Researcher: The target is a bacterial methylated-DNA--[protein]-cysteine S-methyltransferase.

Target sequence: MTSSPEPLHAVLAETALGWAGVALSPSGIRYATLFHRTREACKGELSACGADFEPDDRAGDIVHLLQGYARGEVSLDDYPVDIPAGGQLQRRVWSALRDVPRGETRSYGWLTRRIGEPPGAARAVGAAVGANPIPLWLPCHRIIGSDGSLHGFGGGLAMKQAILEAEGALPKSLL

Starting minibinder: SDEEVFERIYERLKEALRRYVEGGGRDPEAFREEALRIVEEAAESYPELDPEIYFALGYAANRMARRIA

The two are predicted to dock like this:
Amino acid sequence: MTSSPEPLHAVLAETALGWAGVALSPSGIRYATLFHRTREACKGELSACGADFEPDDRAGDIVHLLQGYARGEVSLDDYPVDIPAGGQLQRRVWSALRDVPRGETRSYGWLTRRIGEPPGAARAVGAAVGANPIPLWLPCHRIIGSDGSLHGFGGGLAMKQAILEAEGALPKSLL
Amino acid sequence: SDEEVFERIYERLKEALRRYVEGGGRDPEAFREEALRIVEEAAESYPELDPEIYFALGYAANRMARRIA
């Protein structure tokens, strides 16, 4: 059986953190955006990954989840993802991101050990984390520096901090 | 400097994108895989580079890939 392109259908949601969306294959979320200031920027990113805007019966659930997530009320961790093709290391990294529970963080070194790679692979693991095609739903934002610094994030460090605070992984205000 | 190394590797990624597109490549996933391979090879050559640089290179590779489709 030969491989052919799967149809991808986009869903966008306006949330408390901005516009976000996904590209859905028959198996689940293949690509996701972070939060954009405008609908047009979010739509453009989804178009760029090959998604069309045909209606999809899963759209209501996706919108509900994204809006609740941005308010800190729901988790995205159980929704089906369809991790795209990639090198063996990248796929192992992306699959393992959900091993970090909501409300917690882990280091790049921890992730490297979790996927069975030697310590010298931590830098390649970092590149794979940065290349995550399904951010939020595969929680790369939960990977931080061993010193507790937030390090990089595609939406910028302010967004990473806001997401971690919404998840309860960082305190907003303490006694 | 880490910035100079980042720019060197980033230019390699841009050249790889150019060759891929000029060769008729239209598969974002195939390009992302090649681009990440370039970053992985660079990681072996620059073992003391700040880990944030590798994240940034991976992010750049993904963004380049997304613009192919």
């Amino acid at each position: 059986m030969t491989s052919s392109p799967e149809p991808l259908h986009a869903v966008l949601a306006e949330t408390a953190l901005g516009w976000a969306g996904v590209a859905l294959s028959p198996s689940g979320i293949r690509y996701a955006t972070l939060f954009h200031r405008t609908r047009e920027a979010c739509k453009g990113e989804l178009s760029a990954c090959g998604a069309d805007f045909e209606p999809d019966d899963r759209a209501g659930d996706i919108v509900h989840l994204l809006q609740g997530y941005a308010r800190g009320e729901v988790s995205l961790d159980d929704y089906p993802v369809d991790i795209p093709a990639g090198g063996q290391l990248q796929r192992r990294v992306w699959s393992a991101l959900r091993d970090v529970p909501r409300g917690e963080t882990r280091s790049y070194g921890w992730l490297t050990r979790r996927i069975g790679e030697p310590p010298g692979a931590a830098r390649a693991v970092g590149a794979a984390v940065g290349a995550n095609p399904i951010p939020l739903w595969l929680p790369c934002h939960r990977i931080i520096g061993s010193d507790g610094s937030l390090h990089g994030f595609g939406g910028g460090l302010a967004m990473k901090q806001a997401i971690l605070e919404a998840e309860g992984a960082l305190p907003k205000s303490l006694l | 400097s880490d910035e100079e190394v980042f720019e060197r590797i980033y230019e390699r990624l841009k050249e790889a994108l150019r060759r891929y597109v000029e060769g008729g490549g239209r598969d974002p996933e195939a390009f992302r895989e090649e681009a990440l391979r370039i970053v992985e090879e660079a990681a072996e050559s620059y073992p003391e580079l700040d880990p944030e640089i590798y994240f940034a290179l991976g992010y750049a590779a993904n963004r380049m890939a997304r613009r192919i489709a």

Modeller: All the structures and binding outcomes here are predicted rather than measured.

Researcher: What does F55P/N62V do to the binder?

Modeller: Predicted binding is about the same, so the parent sequence stays. In binder helix 3, F55 lies against target V129, G130, G152 and F153, whereas proline meets target Y108, G126 and G152. Valine keeps the contact N62 has with target A131. The phenyl ring seems dispensable here.

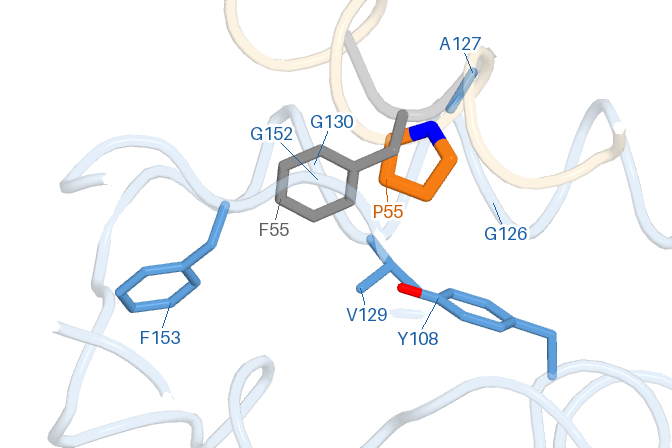
F55P near target Y108, G126, G152 and F153, with the old side chain gray, the new one orange and target residues blue. The close-ups each come from a single predicted structure, whose polar contacts are dashed; some don't hold up in repeat predictions, and the text doesn't count them.

Researcher: And Y54Q/A69V?

Modeller: This mutant is predicted to bind far more weakly. In the parent sequence, Y54 of helix 3 rests on target R123, and the terminal A69 touches target C49. The mutant cannot be placed reliably. Losing an aromatic face against arginine is a plausible cause, but neither mutation is tested alone.

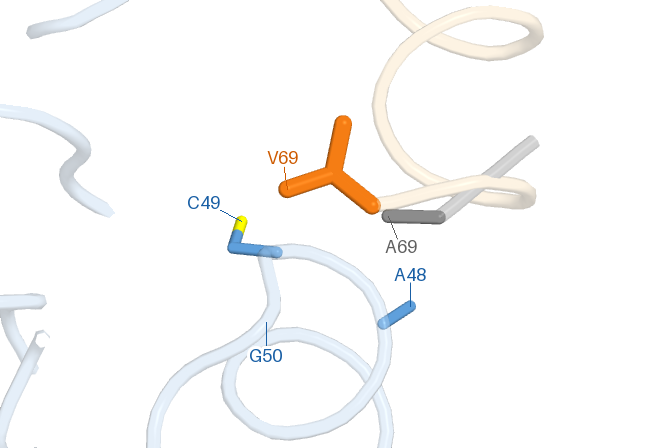
A69V beside target A48, C49 and G50.

Researcher: What about F55H/G58L?

Modeller: Predicted binding is much weaker, with no dependable arrangement of the complex. Both positions are in binder helix 3, where G58 only grazes target A127, G130 and A131. Leucine may be too large for that gap, though this pair alone cannot separate crowding from the loss of F55.

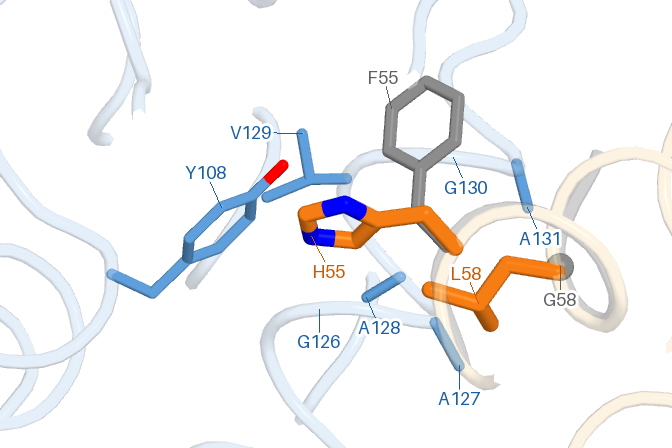
F55H/G58L laid onto the parent's pose, near target Y108, A127, G130 and A131.

Researcher: Then F55H by itself?

Modeller: Predicted binding is essentially unchanged, which points to leucine as the problem in the pair. Histidine keeps the contacts with target V129 and G130, leaves G152 and F153, and hydrogen-bonds to target Y108. Elsewhere, binder E29 loses its salt bridge to target R30, so gains and losses may cancel.

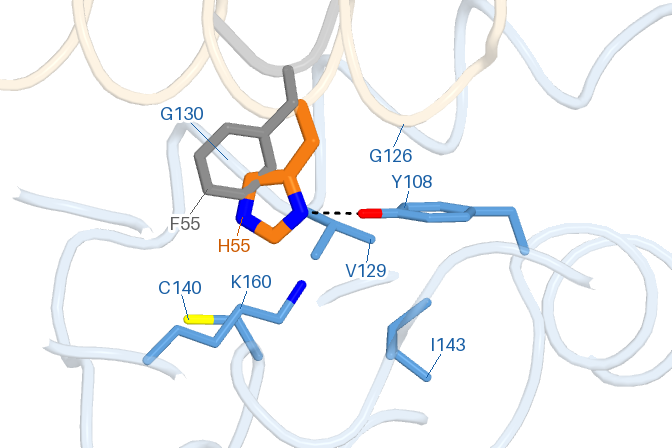
F55H among target Y108, V129 and G130.

Researcher: How does R32Q/F55H fare?

Modeller: It is predicted to bind about as tightly as the parent sequence. Binder H55 again bonds to target Y108. In binder helix 2, R32 leans on target W94, which the shorter glutamine scarcely reaches, so that contact appears to matter little.

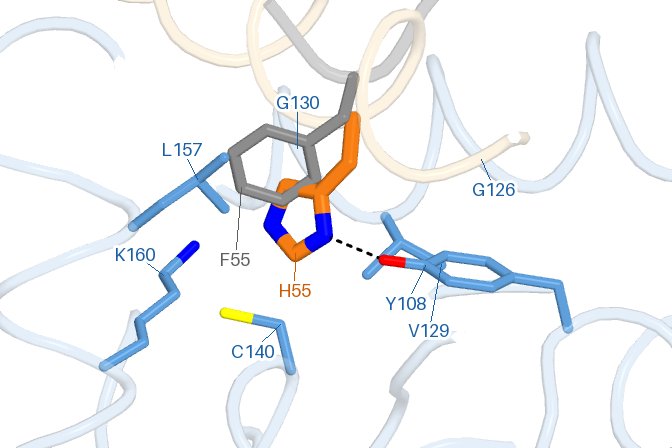
F55H in the double mutant, near target Y108, V129 and G130.

Researcher: What if the mutation is R32F?

Modeller: Predicted binding holds level. Phenylalanine keeps the contact with target W94 and adds target A131, both suitable neighbors for a nonpolar ring. However, binder E29 loses its hydrogen bond to target Y31, and binder L36 leaves target A127.

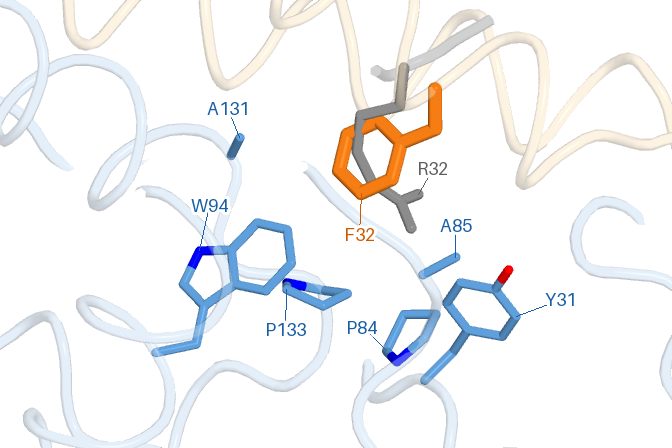
R32F beside target W94 and A131.

Researcher: And Y59S/R66T, in helix 3?

Modeller: There is no appreciable change in predicted binding, so the starting design remains the parent sequence. Binder Y59 hydrogen-bonds to the backbone of target G154, while serine sits against target G130, bonding backbone to backbone. Binder R66 forms a salt bridge with target E45 and hydrogen bonds to the backbone of target A32 and P133. Threonine trades these for packing against target Y31 and C49.

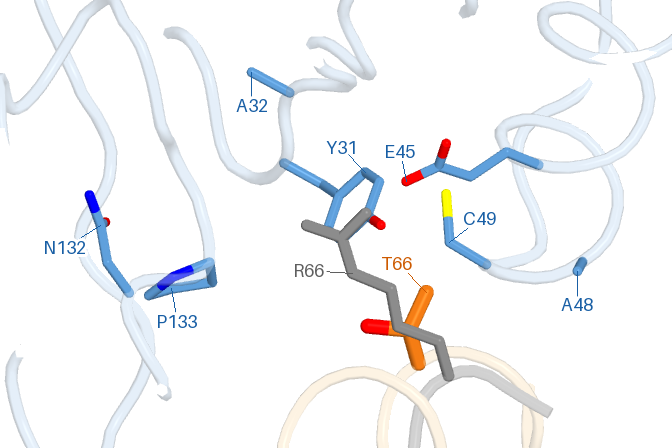
R66T near target Y31, A32, E45, C49 and P133.

Researcher: What does G58A do?

Modeller: Predicted binding is stronger, and this mutant becomes the parent sequence. The added methyl group settles against target A127, G130 and A131, apparently filling a gap too shallow for leucine. The binder also shifts: its E3 and F6 reach target F153, while its E29 lets go of target R30, Y31 and P84.

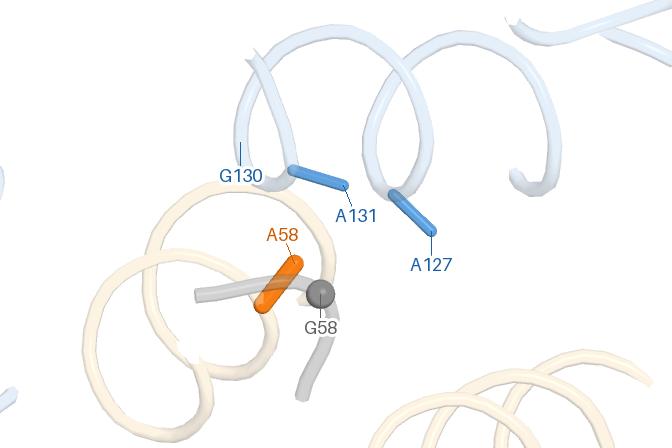
G58A facing target A127, G130 and A131.

Researcher: With A58 in place, what about L36H?

Modeller: The mutant is predicted to bind more weakly and is dropped. Either side chain, projecting from binder helix 2, touches target A131, but binder R32 loses its hydrogen bond to that residue's backbone. The polar imidazole is probably a poorer partner than leucine for alanine's methyl group.

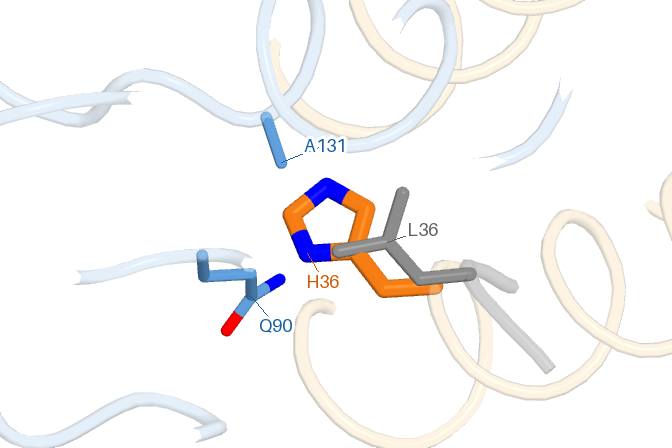
L36H near target Q90 and A131.

Researcher: And E3Y/A58M?

Modeller: Predicted binding is far weaker, and no trustworthy binding geometry emerges. In the parent sequence, E3 of helix 1 touches target F153, and A58 fits against target A127, G130 and A131. Methionine overfilling that space would agree with the leucine result, although E3Y may contribute.

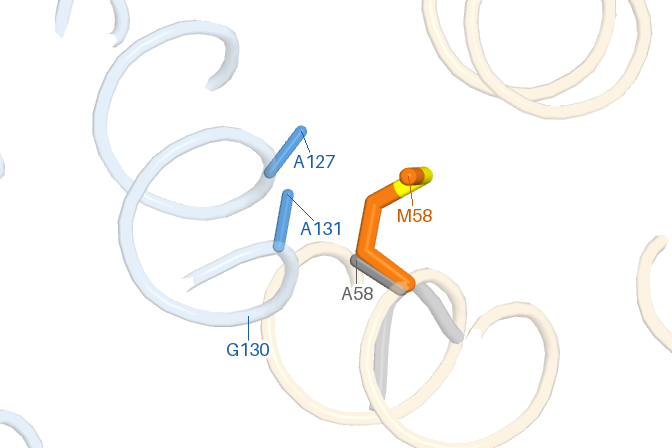
A58M facing target A127, G130 and A131.

Researcher: How about R32F/L49A?

Modeller: This pair is predicted to bind more tightly, and both mutations join G58A in the parent sequence. Binder F32 packs against target A131, replacing arginine's hydrogen bond to that backbone. Binder loop residue 49 only brushes target R123 before and after. The salt bridge to target E45 passes from binder R66 to R63. These contacts don't clearly explain the gain, and R32F's neutral result came on a different parent, so neither mutation can take the credit.

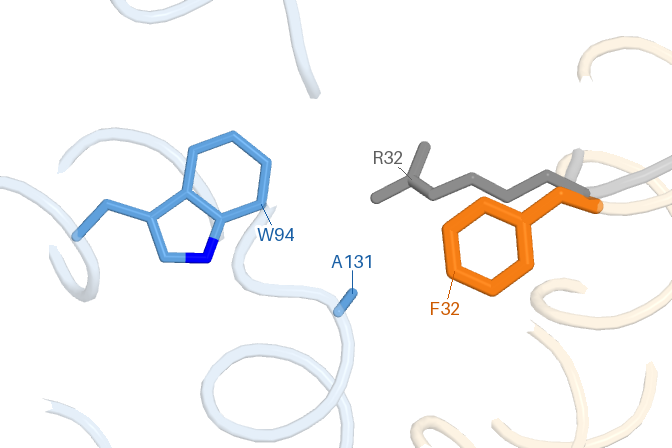
R32F in the double mutant, beside target W94 and A131.

Researcher: What happens with F55H/Y59S on this background?

Modeller: Predicted binding is stronger, and both are carried forward. Binder H55 gives up phenylalanine's contacts with target L157 and K160, keeps V129 and G130, reaches C140 and hydrogen-bonds to Y108. Binder S59 leaves tyrosine's partners, target L34 and G156, and bonds to the backbone of target G130. Binder R66 also regains its salt bridge to target E45. Each mutation appeared earlier without benefit, so the gain may depend on their pairing or on the changes kept since.

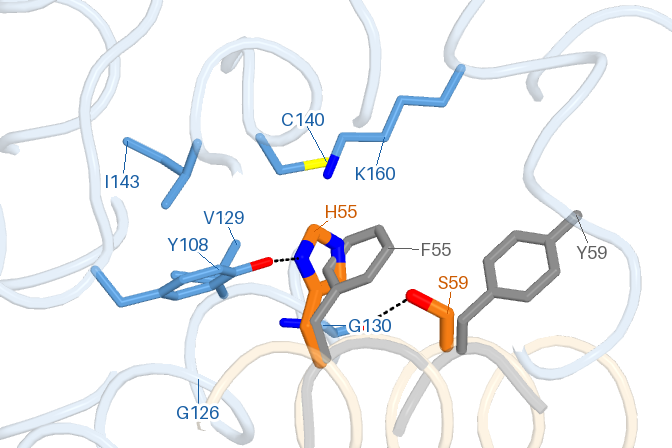
F55H/Y59S near target Y108, G126, V129, G130 and C140.

Researcher: And E3R?

Modeller: That charge reversal is predicted to bind more weakly, so E3 stays. Both side chains touch target F153. Binder S59 loses a hydrogen bond to the backbone of target G130, but the local contacts offer no clear explanation.

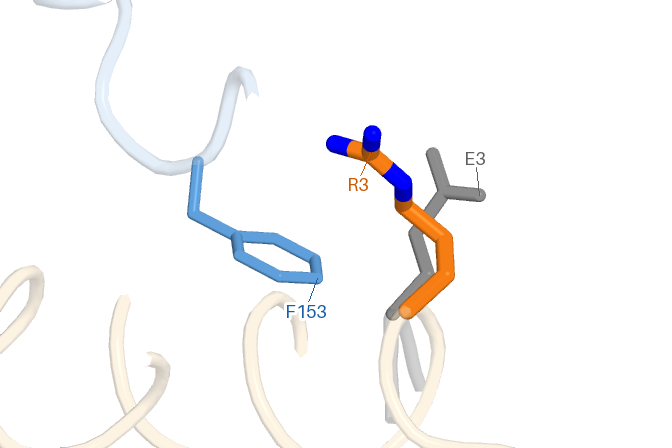
E3R beside target F153.

Researcher: What about A43I?

Modeller: It is predicted to bind more tightly and enters the parent sequence. In binder helix 2, A43 touches target R123 and bonds to it through its own backbone. Isoleucine loses that bond but covers both target R123 and A124, and this added nonpolar packing probably helps. The backbone of binder A49 now bonds to target R123, and binder N62 to the backbone of target N132. Binder S59 loses the same bond as with E3R, so that bond seems not to be decisive.

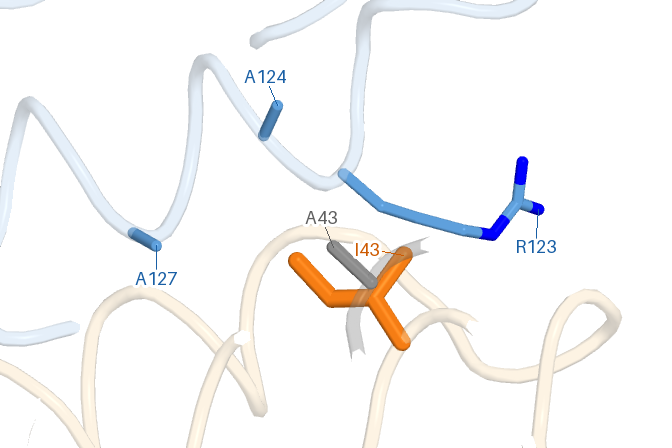
A43I near target R123, A124 and A127.

Researcher: And I43W/E52V?

Modeller: Predicted binding is much weaker, so the parent sequence stands. Tryptophan extends to target A127, but binder L36 loses target A131, binder P28 loses target A48, and binder A49 loses its bond to target R123. In helix 3, valine keeps E52's packing with target Y108 and H151, yet its side chain cannot bond to the backbone of target G145. Excess bulk, the missing bond or both could be responsible.

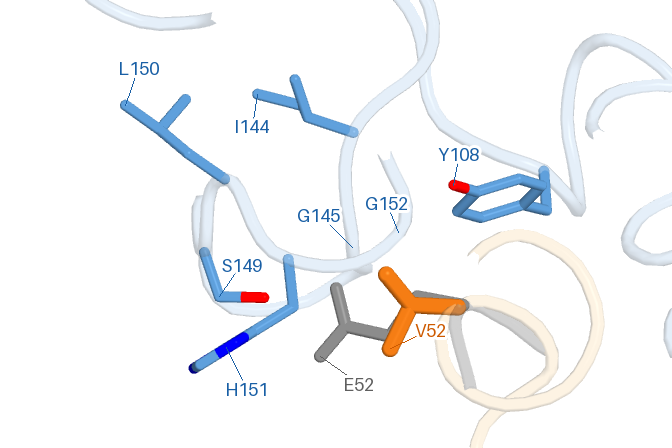
E52V near target Y108, G145 and H151.

Researcher: Which design comes out best overall?

Modeller: The one carrying R32F/A43I/L49A/F55H/G58A/Y59S. It is predicted to bind far more tightly than the start, with a confidently modelled interface.

Its sequence: SDEEVFERIYERLKEALRRYVEGGGRDPEAFFEEALRIVEEAIESYPEADPEIYHALASAANRMARRIA

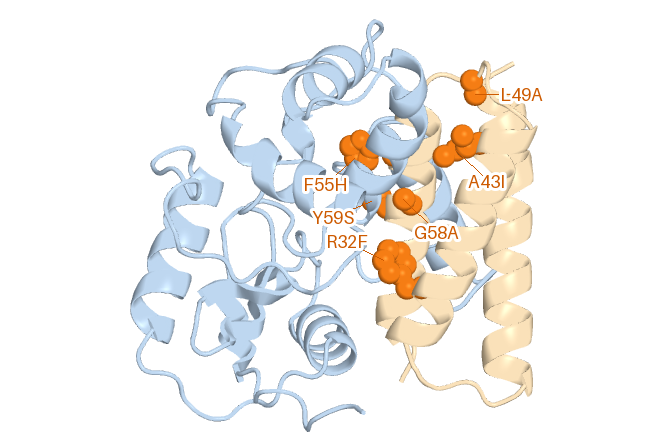
The whole final complex, with the target pale blue, the binder pale orange and side chains that differ from the start as orange spheres.

Researcher: So what does this target want from a binder?

Modeller: The predictions favor a helix lying close along the target's glycine- and alanine-rich stretch from G126 to A131. On the binder, that means alanine at 58, with serine at 59 alongside a histidine at 55 that can bond to target Y108. Nonpolar and aromatic side chains flank this core: binder F32 and L36 on target A131, and binder I43 and Y54 on target R123. At the edges, binder E52, N62 and R66 hydrogen-bond to the target backbone, though the latter two were replaceable in early double mutants.

The predictions argue most clearly against a large side chain at binder position 58, and also against histidine at 36 and arginine at 3. Y54Q/A69V and I43W/E52V are strongly disfavored as pairs, with each mutation's share unresolved.